Designing a minibinder for a bacterial STAS/SEC14 domain-containing protein

This site on a bacterial STAS/SEC14 domain-containing protein mixes aliphatic and aromatic side chains with charged groups and exposed backbone. A binder must cover the oily surfaces without stranding polar groups away from water. The starting design is a 63-residue minibinder that meets the target mainly through two helices and the segment linking them. All structures and outcomes here are computed, with no experiment behind them.

Target sequence: MGNKAKYKISSSQIDGILEIVLTGEVSKEDVETLQNEIFSIIINTGAEALLVDVREIKGRFGYLETYSRVRHYPADTPRIHTAIVDNAENADFESFHETTAYNAGLSYKWFTDIEKARSWLKDKIK

Starting binder: MTKEERALEVLRIAAEKRAGIIRDIDEQQRKHPDMSASDYLAMQMMLVVLRVNTTYAVRRILQ

Co-folded model of the target and the binder:
Amino acid sequence: MGNKAKYKISSSQIDGILEIVLTGEVSKEDVETLQNEIFSIIINTGAEALLVDVREIKGRFGYLETYSRVRHYPADTPRIHTAIVDNAENADFESFHETTAYNAGLSYKWFTDIEKARSWLKDKIK
Amino acid sequence: MTKEERALEVLRIAAEKRAGIIRDIDEQQRKHPDMSASDYLAMQMMLVVLRVNTTYAVRRILQ
Repeated sequence: MGNKAKYKISSSQIDGILEIVLTGEVSKEDVETLQNEIFSIIINTGAEALLVDVREIKGRFGYLETYSRVRHYPADTPRIHTAIVDNAENADFESFHETTAYNAGLSYKWFTDIEKARSWLKDKIK
Repeated sequence: MTKEERALEVLRIAAEKRAGIIRDIDEQQRKHPDMSASDYLAMQMMLVVLRVNTTYAVRRILQ
């Protein structure tokens, strides 16, 4: 039926960067739908540089969730360059983001300063 | 060496990378059960990014 999500996805494209801003409240049940919505925006845009700003997402997930196992997604390839802009209170997780993304072969970097994120992406798309 | 064989290899590699990301996120959540929603979503974006890269690659191969 209609959409009753408590979150909002805003997108814009400027200087060759697709910028996605997430605001509001996301529940565990919303995560897969949110991922699919963002995936669709990126694919329909054909973006090579992505900025995702999560600073205005509210709440905490206080419970560990078990995921389904294998998914069939390929790699090895053109890599969309991705900057995440997050709150400084999450800085203790910065190394996790960097290590996990590196091990997966992603072009992905975590920031607390949106202007630094934009600068990094501009350097990547040159 | 064929388009189909190259695309299948891309899919195999992506499945391995996806499983790795999921394992790392699950372990991180286990260590930090009071994780902020924003940081969790940032971690989940790695899966979206991998999926995008995979889609671009397969399309390029099969064109």

Every swap is in the binder, and each variant is built on the running best, which changes only when a variant is predicted to improve on it.

Binder D34, in the linking segment, makes a backbone hydrogen bond to target R60. Which way, if any, does D34E move binding?

Result: No change is predicted. Glutamate keeps both the charge and the bond, which probably depends little on side-chain length.

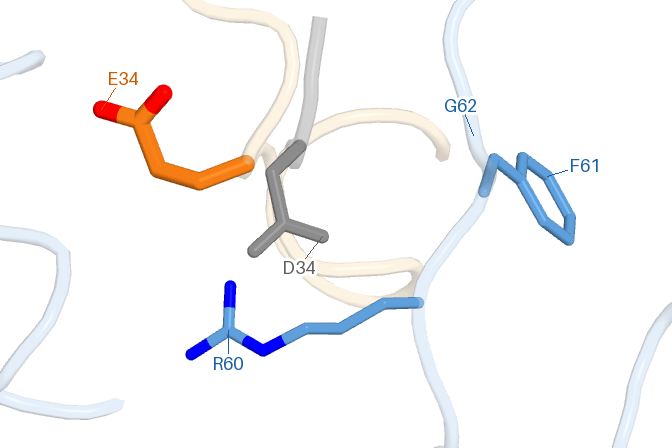
D34E beside target R60, F61 and G62, with the old side chain gray, the new one orange and target residues blue. Here and below, any dashes link polar atoms that lie close in one sampled model; some don't hold up in repeat predictions, and the text doesn't count them.

Binder M43, in the second helix, rests against target F93, F96 and H97. Should M43E leave binding intact or change it?

Result: It is expected to stay intact. E43 loses target F93 but keeps the others, while binder Y40 gains target L64. Glutamate's carbon stem may partly stand in for methionine.

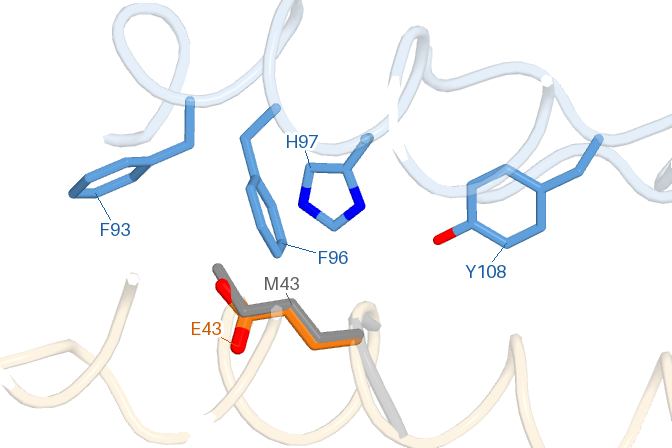
M43E with target F93, F96 and H97.

Binder L41, in the second helix, nestles among target V26, L34 and I57. Is L41I a tighter or looser binder than the running best?

Result: Neither, as modelled. Isoleucine meets the same residues and appears to suit this oily pocket equally well, although binder S38 loses target I57.

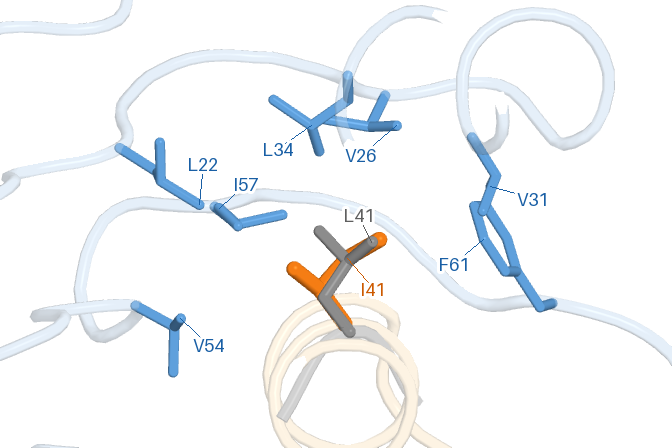
L41I with target V26, L34 and I57.

Binder D34 and second-helix A42 make backbone hydrogen bonds to target R60 and Y108, respectively. What is the net effect of D34N+A42S?

Result: No net effect is predicted. Both bonds survive, plausibly because they use the backbone, and N34 also leans on target R60. Elsewhere, some packing against target N90, F93 and F96 disappears.

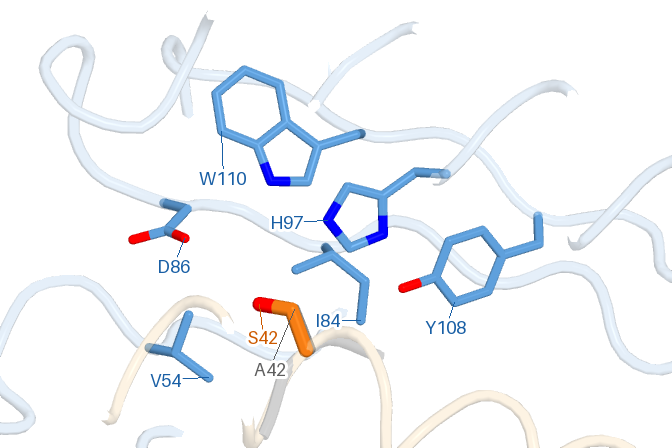
A42S with target I84, H97 and Y108.

Binder L11, in the first helix, has no lasting target contact, while D34 bonds to target R60. Does L11E+D34N give the target a stronger partner?

Result: Yes, a stronger one is predicted, and it becomes the running best. N34 adds packing against target R60, and binder R23 bonds to the backbone of target S68. E11 still has no steady partner, so its contacts do not explain why this pair helps when D34N+A42S does not.

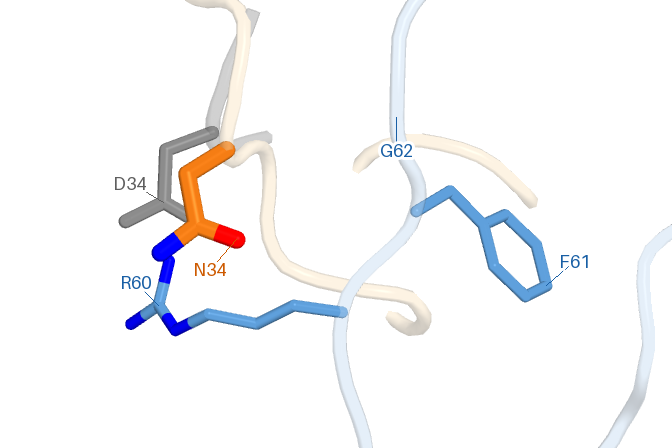
D34N with target R60, F61 and G62.

Binder M46, midway along the second helix, touches target H97, T100, A101, L106 and Y108. In which direction does M46H shift binding?

Result: In neither, by prediction. H46 keeps these neighbors and hydrogen-bonds to target H97, which may only repay the cost of burying a polar ring.

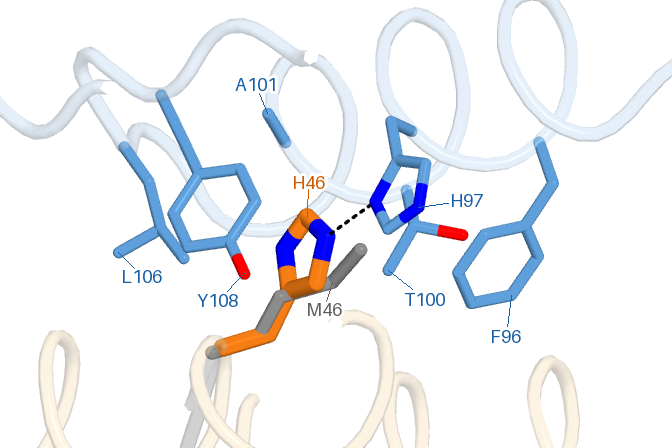
M46H with target H97, T100 and Y108.

Binder G20, in the first helix, only grazes target S68, R69 and V70. Would G20Y preserve binding or alter it?

Result: It alters predicted binding for the worse. Y20 reaches target V70, T100 and A104 and hydrogen-bonds to N103, but binder K17 loses target R71 and binder A19 loses target S68. The bulky ring may displace that target loop.

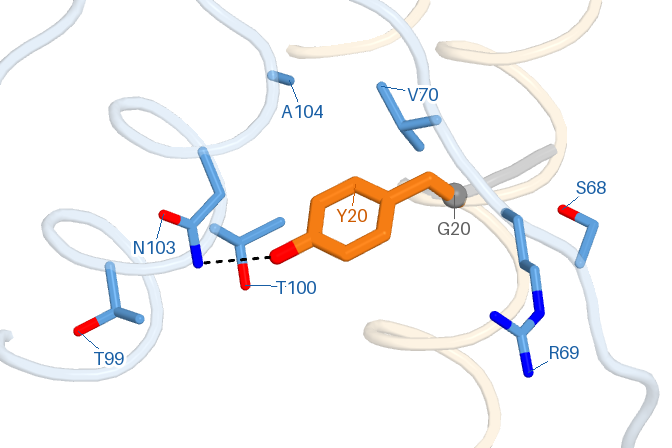
G20Y with target V70, T100, N103 and A104.

Binder R30, in the first helix, hydrogen-bonds to target Y63. Binder Y56, in the second, lies against target I43 and G46 and bonds to the A47 backbone. Is R30A+Y56A tighter or looser?

Result: Looser, as computed. A30 scarcely reaches target Y63, and A56 touches only target P78. Lost packing and hydrogen bonds are the likely cause, though neither swap can be singled out.

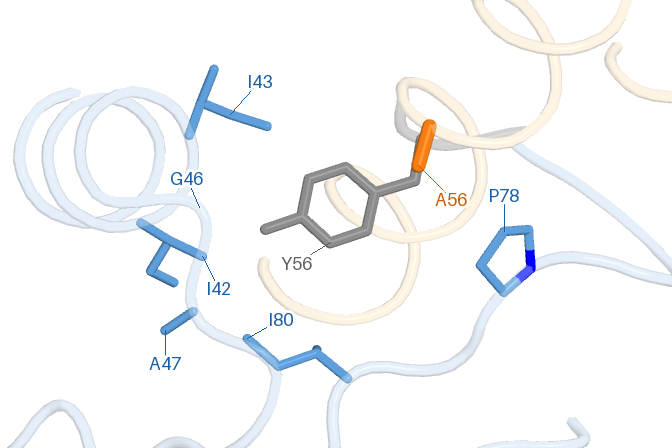
Y56A with target I43, G46, A47 and P78.

Binder V49, in the second helix, contacts target T82. What does V49A do to binding overall?

Result: The prediction shows no net effect. A49 merely brushes target I80, T82 and L106, suggesting that valine's extra bulk contributes little.

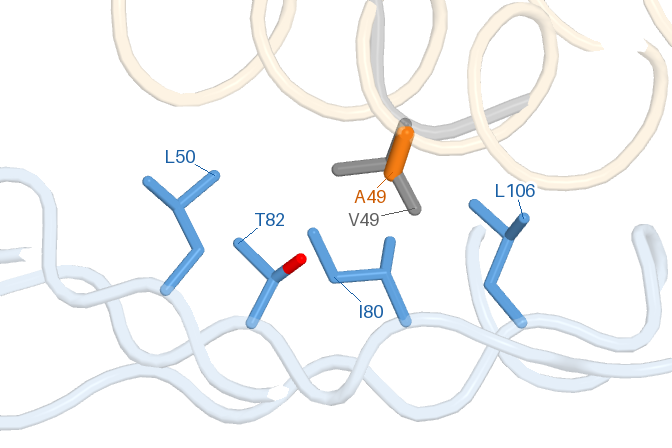
V49A with target I80, T82 and L106.

Binder E16, in the first helix, forms a salt bridge with target R71. Binder V52, in the second, sits among target F39, I42, I43 and I80. Does E16T+V52I make a stronger partner?

Result: No, an equivalent one is predicted. T16 touches target V70 and R71 without the salt bridge, and I52 keeps valine's neighbors. That hydrophobic patch seems to have room for another carbon.

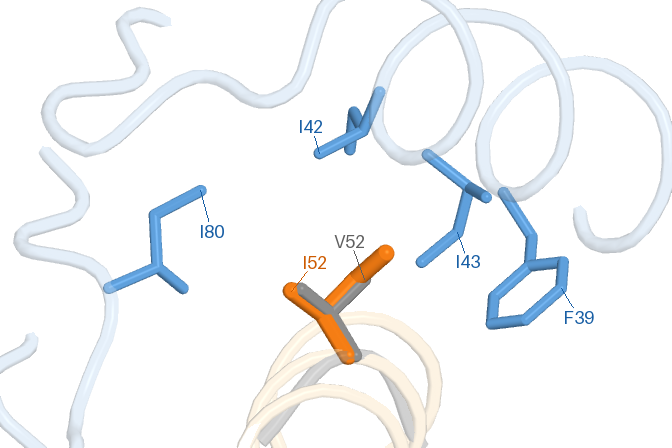
V52I with target F39, I42, I43 and I80.

Binder D26, in the first helix, hydrogen-bonds to target Y63 and the T66 backbone, while binder A42 bonds to target Y108. Which way does D26H+A42G move binding?

Result: Downward, as predicted binding deteriorates. H26 bonds to the backbone of target E65 and T66 but loses Y63, while G42 keeps its bond. The altered loop contacts could be responsible, as could glycine's tendency to loosen a helix.

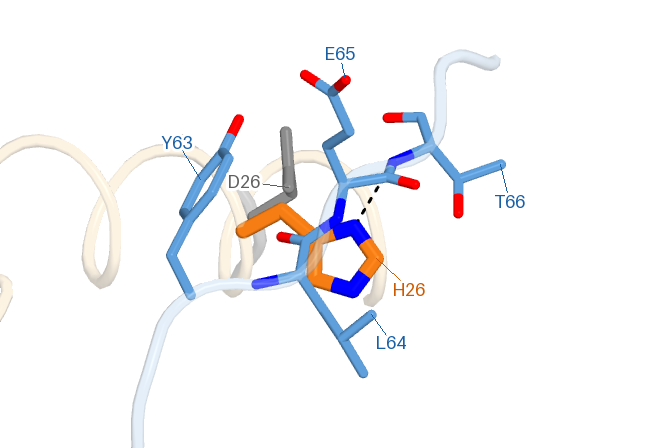
D26H with target Y63, L64, E65 and T66.

Binder L41 touches target V26, L34 and I57, and binder V48, two turns along, touches target Q35 and F39. Should L41F+V48I leave binding intact?

Result: Yes, modelled binding holds. F41 trades target V26 for L22 and I38, and I48 also gains target I38. Larger hydrophobic groups apparently fit without adding benefit.

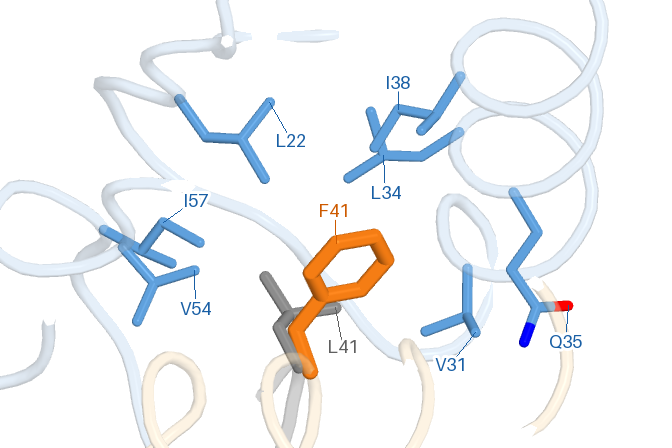
L41F with target L22, L34, I38 and I57.

Binder L41 sits in the pocket lined by target V26, L34 and I57. Is L41N tighter or looser than the running best?

Result: Far looser, by prediction. N41 loses target L34, and binder Q44 loses its backbone hydrogen bond to target Q35. Since isoleucine and phenylalanine are tolerated, the likely problem is burying a polar amide among side chains that cannot hydrogen-bond to it.

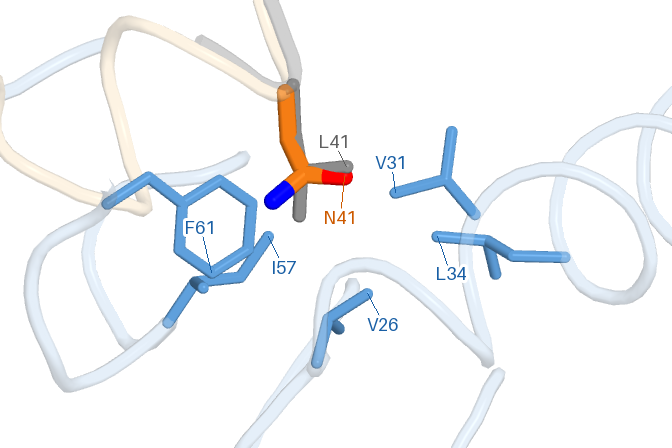
L41N with target V26, L34 and I57.

Binder D39, early in the second helix, hydrogen-bonds to target H97 and lies near target D86, N90 and F93. Binder M46 touches target H97, T100, A101, L106 and Y108. What is the net effect of D39A+M46L?

Result: A net gain in predicted binding, making this the running best. A39 keeps target N90 and F93 but gives up the bond, while L46 exchanges target H97 and L106 for F96. Removing a negative charge beside target D86 plausibly relieves repulsion, although leucine's fit may also matter and neither swap is tested alone.

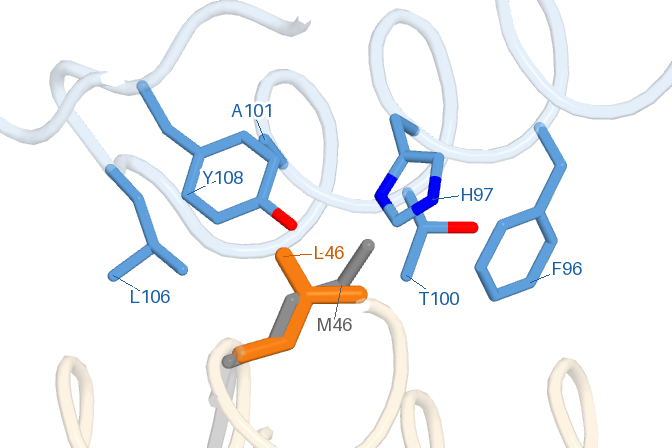
M46L with target F96, T100, A101 and Y108.

In the second helix, binder L50 touches target Y73 and L106, and binder Y56 meets target I43, G46 and the A47 backbone. Does L50M+Y56W offer the target a stronger partner?

Result: No, its computed binding is equivalent. M50 keeps only target Y73, and W56 shifts to target P78 and I80 without tyrosine's hydrogen bond. The larger ring's packing may offset those losses.

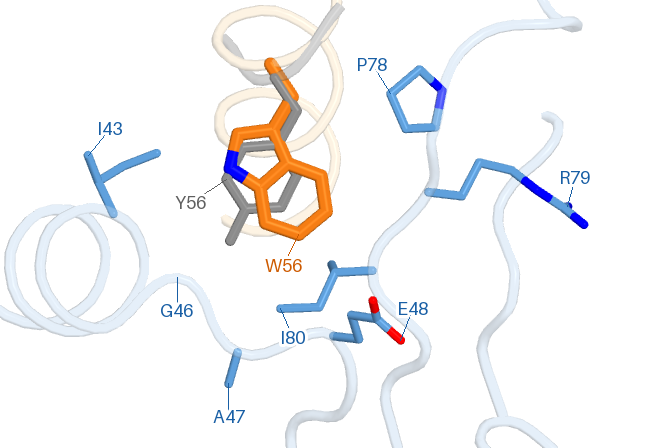
Y56W with target I43, A47, P78 and I80.

Binder Q28, in the first helix, lies against target F96. In which direction, if any, does Q28A take binding?

Result: Upward, as predicted binding improves, and this becomes the running best. A28 still touches target F96, while farther away binder N53 and Y56 gain contacts with target R79. Alanine may steady the helix and suit an aromatic neighbor better than an amide does, but the local contacts do not settle the cause.

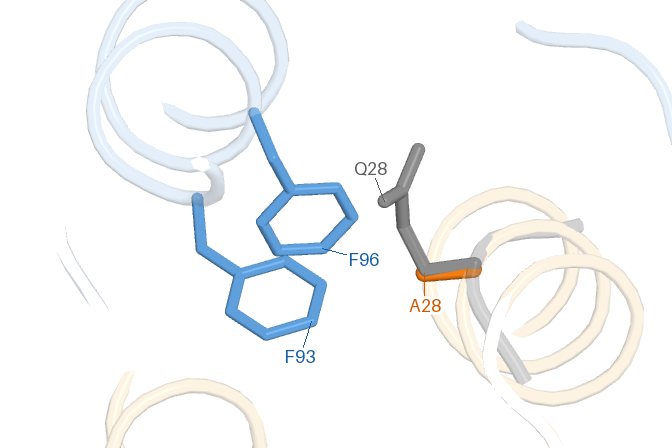
Q28A with target F93 and F96.

The best design overall carries L11E+Q28A+D34N+D39A+M46L. Its interface is modelled with confidence, and its predicted binding is far better than that of the starting design.

Final binder: MTKEERALEVERIAAEKRAGIIRDIDEAQRKHPNMSASAYLAMQMLLVVLRVNTTYAVRRILQ

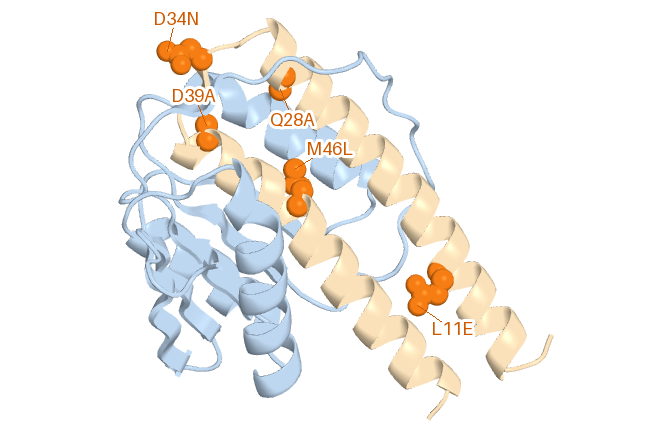
The whole final complex, with the target pale blue, the binder pale orange and side chains that differ from the start as orange spheres.

What does this target want from a binder? The predictions favor a hydrophobic face on the second helix, built from binder L41, M45, L46, V48 and V52. Position 41 gives the clearest lesson: leucine, isoleucine and phenylalanine all serve, whereas asparagine is very costly. Binder M35 and A37 pair with the backbone of target F61 and G59, and binder S38, Q44 and R51 add hydrogen bonds, though none of these is varied.

The predictions also favor alanine at binder position 28, beside target F96. With less certainty, because the evidence comes from paired swaps, they favor a small uncharged residue at 39 with leucine at 46, glutamate at 11 with asparagine at 34, and an aromatic ring at 56. They argue against a bulky ring at 20, trimming binder R30 and Y56 together, and combining histidine at 26 with glycine at 42. Extra contacts alone do not reliably improve predicted binding, and matching each side chain to its surroundings appears to matter more.